# Designing a minibinder against a hemerythrin-like protein

The target was a hemerythrin-like domain-containing protein from an unclassified Brevundimonas.

Target sequence: MDIRALRCEHPVIIDRFSVLGGLCGRIRTRDDAHEARRLVADVDLLLVPHLTSEDAELYPLLMNASDERLRTLGAEASDSVGKLLEIWVRFRDHWTATAILADPPRFASATAGILAVLSVRVAMEEDSLYPAAEAEARFGGRVHDAA

Starting binder sequence: MSERAREYFEEARKIYRKGNPDYREVQEFLLKFLDELLDFDDDDFDDETLEEYAEFFNRVAAEFFKGRKKRRRR

Structure prediction before any mutation:
């Protein structure tokens, strides 16, 4: 597990979403809708592996920590990432270029909503979860390996 | 402004007036809000309400994203 890599992925994902958000206000033509759809696909390629990696490796590390507060934080993070992934799949699968062109205001609001969740989640991870996981990997596991 | 939108904005004001938002509380609120917005069988959302939701969401994103970039530590 490489927490440094996870941190570096955050600004890339947020940037792609911000570009998509900026486009939402200007969707008028079929070409605009296709461009938005390509950005959704670009984000999918970055976001799904990022969240899946965290759920497979980072949150289980916290859930197995000796500190009960870390175990609770890890379990909550795992539950919330599951909900976010489900929401992303619903968003991605619904918003074809045709659907985007048919209802740009709802697409824009949904896009902004996902970005808001991601922004809060990035803040939580960088302020709390990533530092805790780094500390746990350094002290929690290695103390018992000293023999 | 619909009754549903007003309720969400009132809840949002409570979270942000604290001045030190609990990430878990904010995330739970946003996921519930977004889950309702992505119920595509629900057509209760007119364009004005959707624009207000987008403005709210963009404000939340700007609050957390801008603050983090300015306070980045290495």

All structures and all gains or losses in binding described here were computed predictions, and none was checked by experiment.

## 1. L50E and N58G

With L50E and N58G in binder helix 3, the modelled interface deteriorated sharply from that of the starting design. Leu50 had rested against the target's Pro105, Arg106 and Ser109. Glu50 gained a hydrogen bond to the Arg106 backbone, but lost the Pro105 contact and brought its negative charge near target Asp103, suggesting repulsion. Gly58 gave up only a marginal contact with target Ala112, although glycine can also destabilize a helix. The starting design remained the current lead.

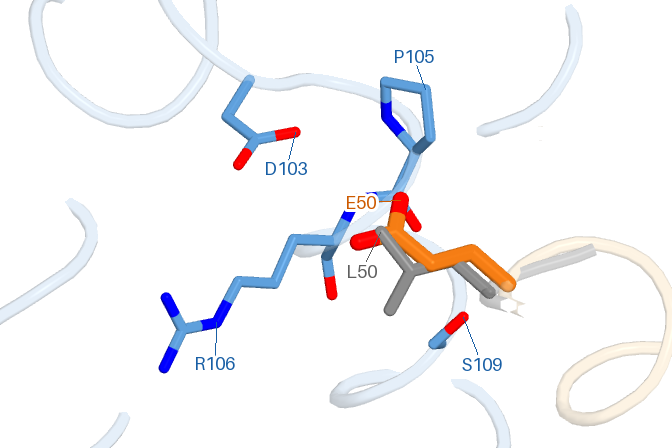
L50E beside target Asp103, Pro105, Arg106 and Ser109, with the old side chain gray, the new one orange and target residues blue. Dashes in these pictures mark polar contacts in a single prediction; a bond that most other predictions lack is treated as absent in the text.

## 2. L34A and F57Q

The variant combining L34A in helix 2 with F57Q in helix 3 was strongly disfavored by the calculation. Leu34 had covered target Ile87, Gly113 and Ile114, whereas alanine reached only Ile87. Gln57 formed a hydrogen bond to the Gly113 backbone but lost the ring's contact with target Ala116. Both changes withdrew hydrophobic surface from a nonpolar patch, probably at a cost that the hydrogen bond could not repay.

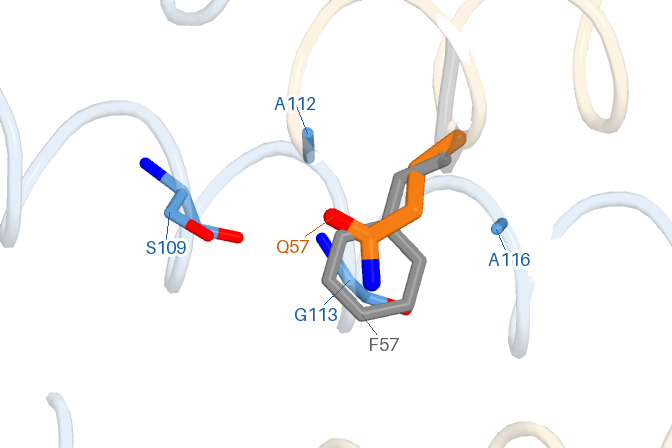
F57Q with target Ser109, Ala112, Gly113 and Ala116.

## 3. E28R and F65Y

A binder carrying E28R and F65Y outperformed the starting design in silico. Position 28, in helix 2, made no lasting target contact as either residue. In the loop after helix 3, Tyr65 lay against target Ile14 just as phenylalanine had. Elsewhere, binder Gln27 gained packing with target Arg121, while binder Ala54 lost it with target Ser109. These contacts did not clearly explain the gain. Both changes were carried forward in the new lead.

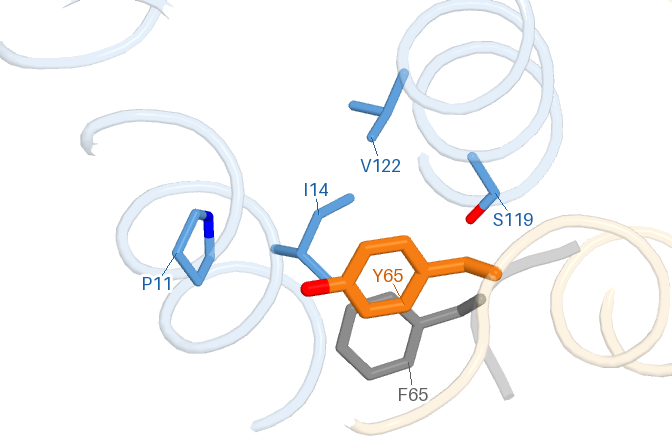
F65Y with target Pro11, Ile14, Ser119 and Val122.

## 4. L31M and L50A

Introducing L31M and L50A made the binder underperform the current lead by a wide margin in silico. Met31, in helix 2, retained contact with target Leu84, Ile87 and Val117 and exchanged Ser80 for Lys83. Ala50 reached target Pro105 but no longer Arg106 or Ser109. Binder Gln27 also lost its hydrogen bond and packing with target Arg121, so the penalty could have arisen on either helix.

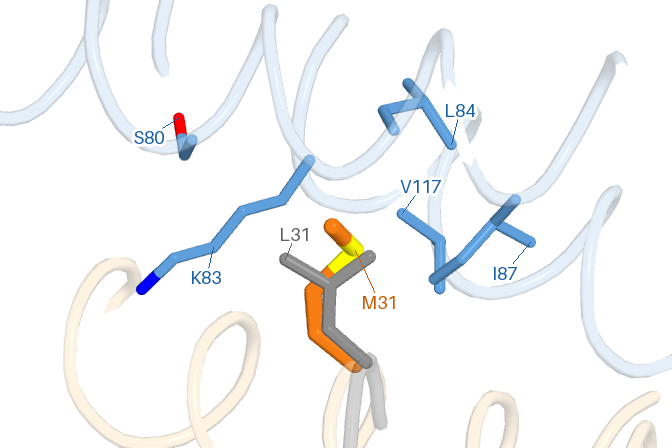
L31M among target Ser80, Lys83, Leu84, Ile87 and Val117.

## 5. L37E and D42E

The pair L37E and D42E was disfavored by the calculation. Near the end of helix 2, Leu37 had fitted against target Arg106, Ser109 and Ala110; glutamate offered only a hydrogen bond to Ser109. In the following loop, Glu42 lost the backbone hydrogen bond that had linked Asp42 to Arg106. Binder Asp39 and Phe45 also lost contact with that arginine, suggesting that the loop had loosened.

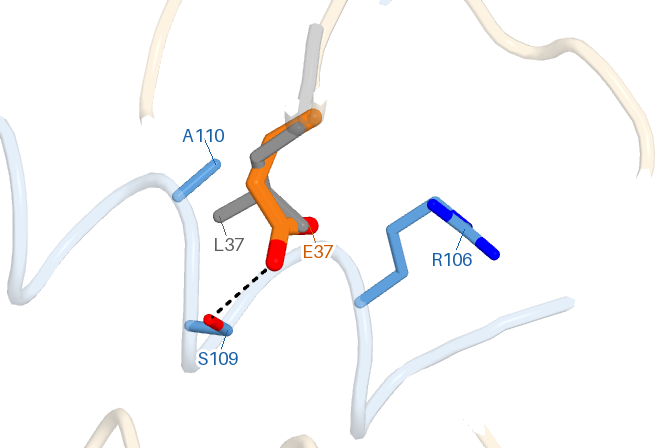
L37E beside target Arg106, Ser109 and Ala110.

## 6. L37T and D47W

When L37T was combined with D47W, the modelled interface deteriorated greatly. Thr37 only grazed target Arg106, and binder Phe45 lost its contact there. Trp47, early in helix 3, kept contact with target Pro105 and removed a negative charge near target Asp103. Any electrostatic relief was apparently outweighed, perhaps by threonine's shorter reach or by the bulk of tryptophan.

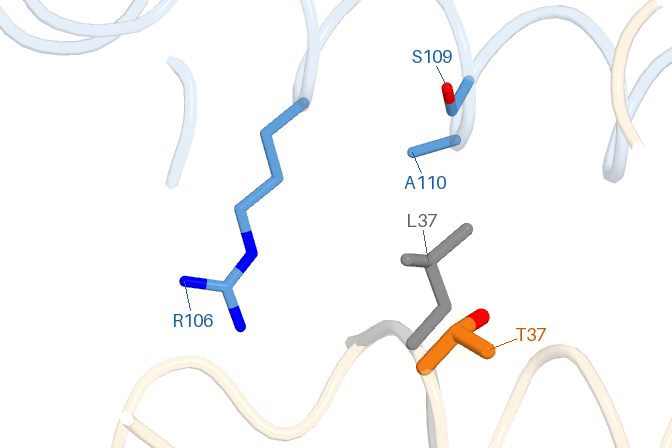
L37T beside target Arg106, Ser109 and Ala110.

## 7. V60A and A61V

The adjacent helix 3 changes V60A and A61V underperformed in silico. Val60 had no persistent target contact in the current lead, and Ala60 merely brushed target Ala116. Val61 kept target Leu115 and added Ala116, while binder Gln27 lost packing with target Arg121. The contacts gave no clear explanation, although a β-branched valine may have fitted position 61 less comfortably than alanine.

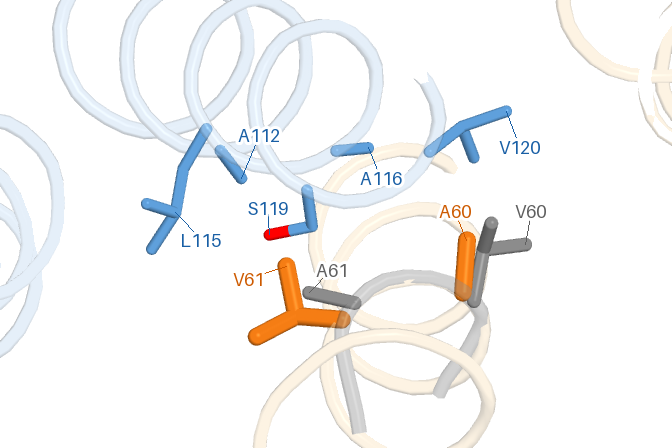
V60A and A61V with target Ala112, Leu115, Ala116, Ser119 and Val120.

## 8. L31M and D35E

Together, L31M and D35E were disfavored by the calculation. Met31 preserved leucine's contacts and added target Lys83, but the interaction of binder Gln27 with target Arg121 disappeared, as in variant 4. Asp35, in helix 2, had made a salt bridge and a backbone hydrogen bond with target Arg90. Glu35 lay against target Ile87 instead. Its extra methylene group may have misplaced an otherwise identical charge.

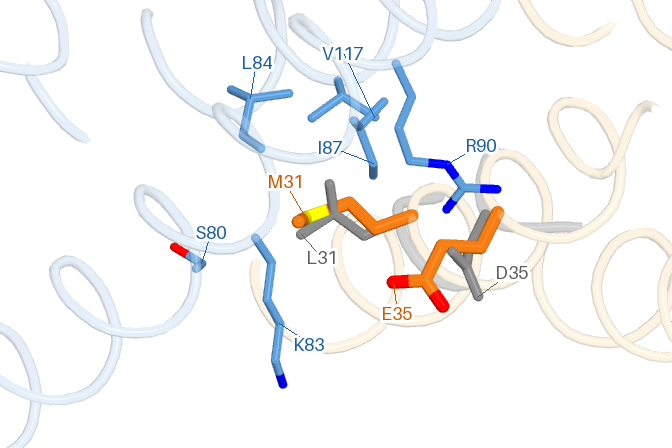
L31M and D35E with target Ser80, Lys83, Leu84, Ile87, Arg90 and Val117.

## 9. E36D and L38F

With E36D and L38F at the end of helix 2, the modelled interface improved. Phe38 retained leucine's contacts with target Ile87 and Phe91, extended to Ala110 and Ile114, and made a backbone hydrogen bond with Arg90. Asp36 lost only a glancing contact with target Arg106. Fuller occupation of the hydrophobic space between the target helices was the likelier cause, although neither change was tested alone. This variant became the current lead.

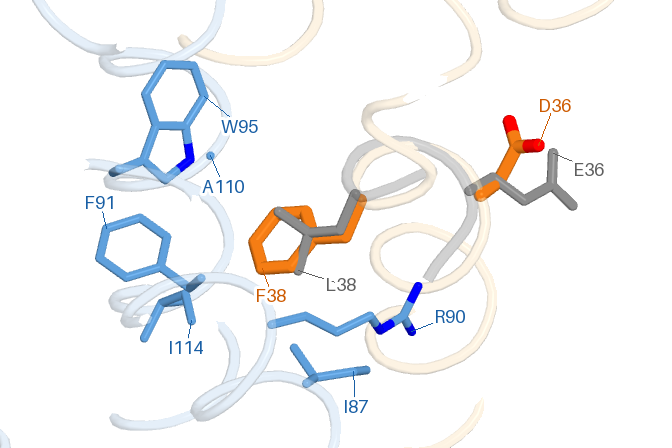
L38F and E36D with target Ile87, Arg90, Phe91, Trp95, Ala110 and Ile114.

## 10. Q27G and V60I

Adding Q27G and V60I produced a variant that greatly underperformed the new lead in silico. Gln27 had hydrogen-bonded to target Arg121, whereas glycine made only faint contacts with target Ser80, Val81 and Val120. Ile60 met target Ala116, as valine did in this lead. The lost hydrogen bond and a more flexible helix 2 were plausible causes, and neighboring binder Val26 also lost contact with Val120.

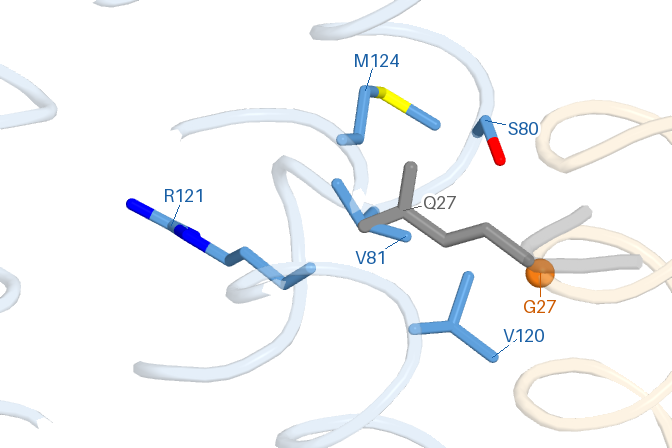
Q27G with target Ser80, Val81, Val120, Arg121 and Met124.

## 11. Y23A and L37F

After the helix 2 changes Y23A and L37F, the modelled interface deteriorated. Tyr23 had spanned target Ala123, Met124 and Asp127, with a hydrogen bond to the aspartate; alanine kept only Met124. Phe37 added packing with target Arg106 and Ala110, but binder Phe38 lost target Ile87 and binder Leu34 lost target Val117. The new ring may have disturbed its neighbors, an effect that could not be separated from removal of the tyrosine.

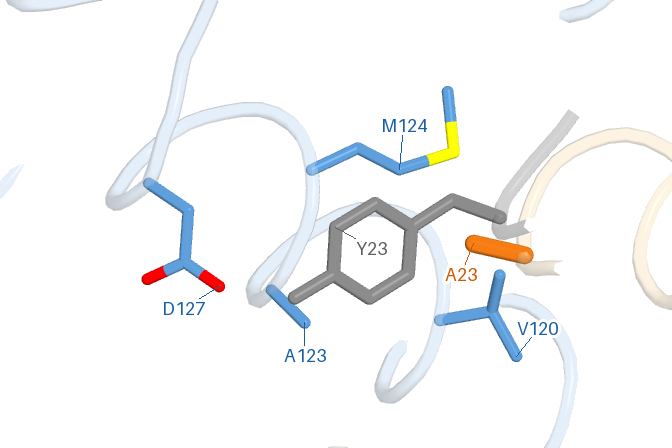
Y23A with target Val120, Ala123, Met124 and Asp127.

## 12. L37F and F40A

Paired with F40A, L37F was again disfavored by the calculation. Phe37 added target Ala110, and binder Leu34 once more lost target Val117. In the loop, Ala40 gave up the ring's contacts with target His94 and Trp95. It gained a backbone hydrogen bond with target Arg106, while binder Asp39 and Asp42 lost theirs. The recurring loss at Leu34 suggested that a ring at position 37 unsettled nearby packing.

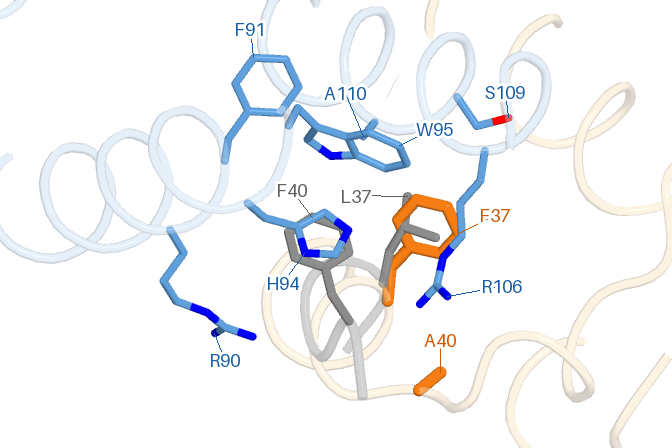
L37F and F40A with target Arg90, Phe91, His94, Trp95, Arg106, Ser109 and Ala110.

## 13. F40A and F64L

The combination of F40A and F64L performed about as well as the current lead in silico and was not adopted. Ala40 again lacked contact with target His94 and Trp95. Leu64, at the end of helix 3, held target Ser119 and Val120 but lost Ala123. Neither ring therefore seemed essential, which pointed toward L37F as the liability in variant 12.

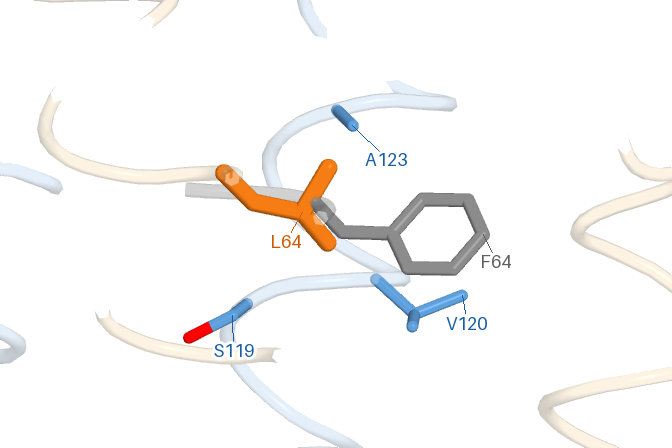
F64L beside target Ser119, Val120 and Ala123.

## 14. D35E and K66S

D35E with K66S caused a large deterioration of the modelled interface. Glu35 again traded the salt bridge to target Arg90 for contact with target Ile87, and binder Leu34 lost target Val117. Position 66, in the terminal loop, had no stable target contact before or after. The repeated loss of the bridge implicated D35E, though an indirect effect of removing the lysine remained possible.

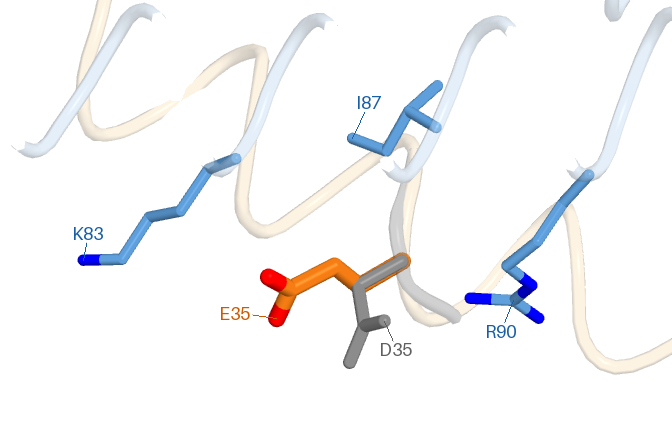
D35E beside target Lys83, Ile87 and Arg90.

## 15. L34I and A54I

The variant bearing L34I and A54I was heavily disfavored by the calculation. Ile34 retained target Gly113, Ile114 and Val117 but lost Ile87, as did binder Phe38. In helix 3, Ile54 added target Ala108 to its Ser109 contact. Binder Gln27 switched its hydrogen bond from target Arg121 to Ser80. Altered branching at position 34 or extra bulk at 54 may have changed how the helices were seated.

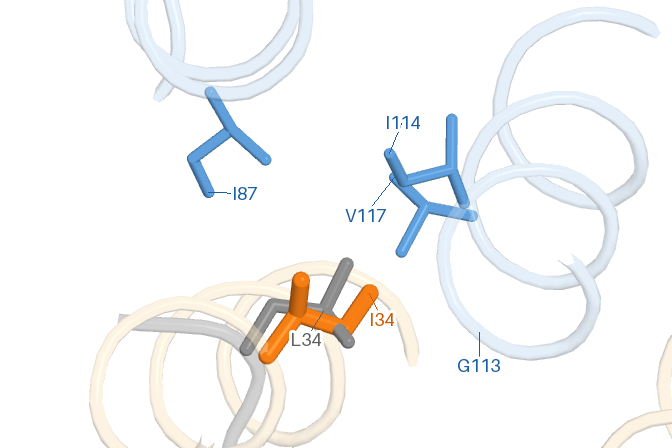
L34I among target Ile87, Gly113, Ile114 and Val117.

## 16. Q27G and A61V

Brought together, Q27G and A61V underperformed severely in silico. Gly27 again could not make the hydrogen bond to target Arg121, and binder Val26 and Leu31 lost target Val120 and Leu84, respectively. Val61 added target Ala116, and binder Arg28 formed a salt bridge with target Asp79. These additions apparently did not compensate for the disruption along helix 2.

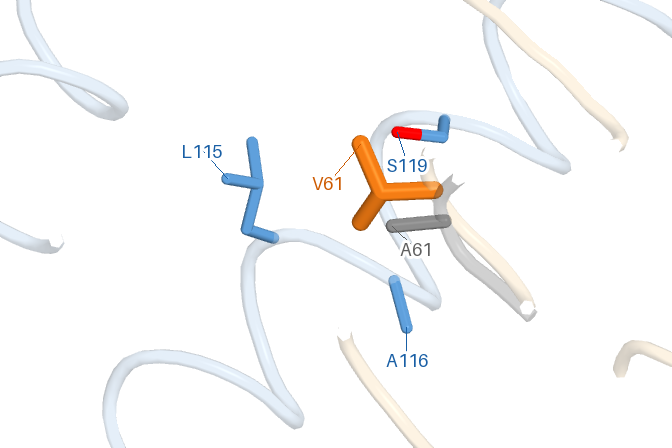
A61V beside target Leu115, Ala116 and Ser119.

## 17. Y23S and L50V

Y23S and L50V together were neither appreciably favored nor disfavored by the calculation, so the current lead stood. Ser23 retained only target Met124, and Val50 only target Pro105. Binder Phe38 also lost target Ala110 and Ile114. The contacts did not explain this tolerance, but it suggested that neither the Tyr23 hydrogen bond nor the full reach of Leu50 was indispensable.

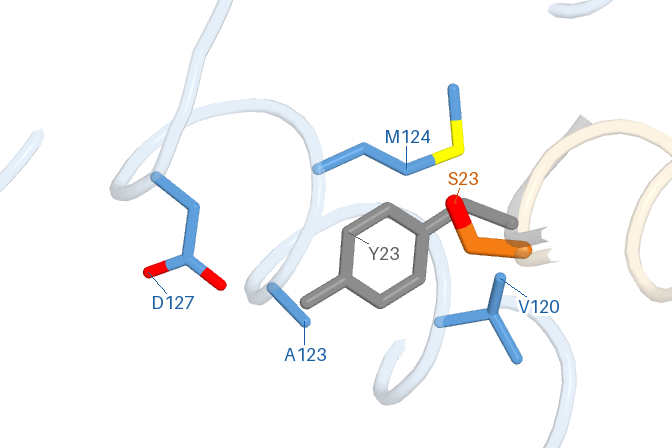
Y23S with target Val120, Ala123, Met124 and Asp127.

## 18. D42P and L50A

With D42P and L50A, the modelled interface deteriorated steeply. Pro42 lost the backbone hydrogen bond with target Arg106, and binder Leu37 lost both Arg106 and Ser109 of the target. Ala50 touched only target Pro105, but so had the tolerated valine. Proline may have distorted the loop, or alanine may have supplied too little hydrophobic bulk where valine sufficed.

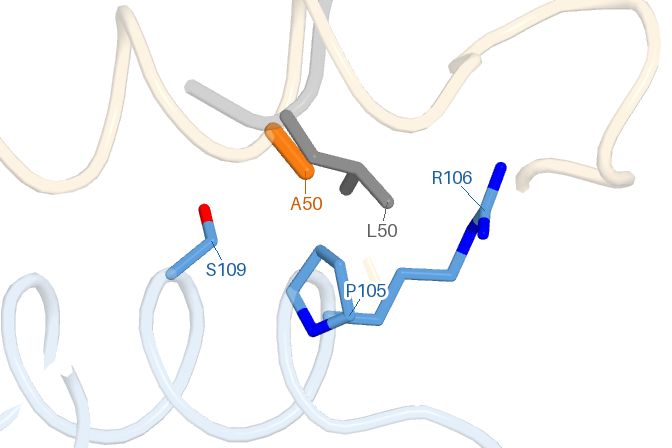
L50A beside target Pro105, Arg106 and Ser109.

## The resulting design and the target's preferences

Variant 9 was the best design overall. It carried E28R, E36D, L38F and F65Y, and it far outperformed the starting binder in silico, with a confidently predicted interface.

Final binder sequence: MSERAREYFEEARKIYRKGNPDYREVQRFLLKFLDDLFDFDDDDFDDETLEEYAEFFNRVAAEFYKGRKKRRRR

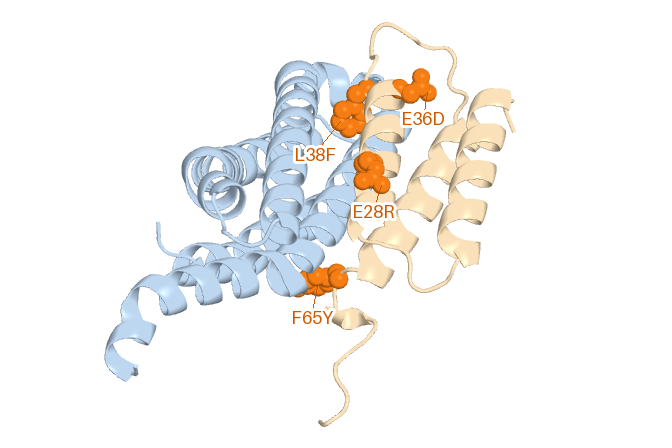
The final complex, with the target pale blue, the binder pale orange and side chains that differ from the start as orange spheres.

The predictions favored a hydrophobic binder face over target Ile87, Phe91 and the stretch from Ala110 to Val117. Binder Leu30, Leu31, Leu34 and Phe57 formed its center, joined by an aromatic ring at position 38. Beside these, leucine at 37 fared better than variants with glutamate, threonine or phenylalanine, and position 50 appeared to need an aliphatic side chain larger than alanine.

Around this face, the favored designs kept a hydrogen bond from binder Gln27 to target Arg121, a salt bridge from the short acidic side chain of binder Asp35 to target Arg90, and backbone hydrogen bonds between the binder loop and target Arg106. Binder positions 23, 40 and 64 accepted smaller residues in some pairings.

The calculations argued against glycine in the binder helices, glutamate at 35 or 50, methionine at 31, alanine or isoleucine at 34, valine at 61 and replacement of Asp42. Because every variant carried paired changes, these preferences for individual positions remained inferences.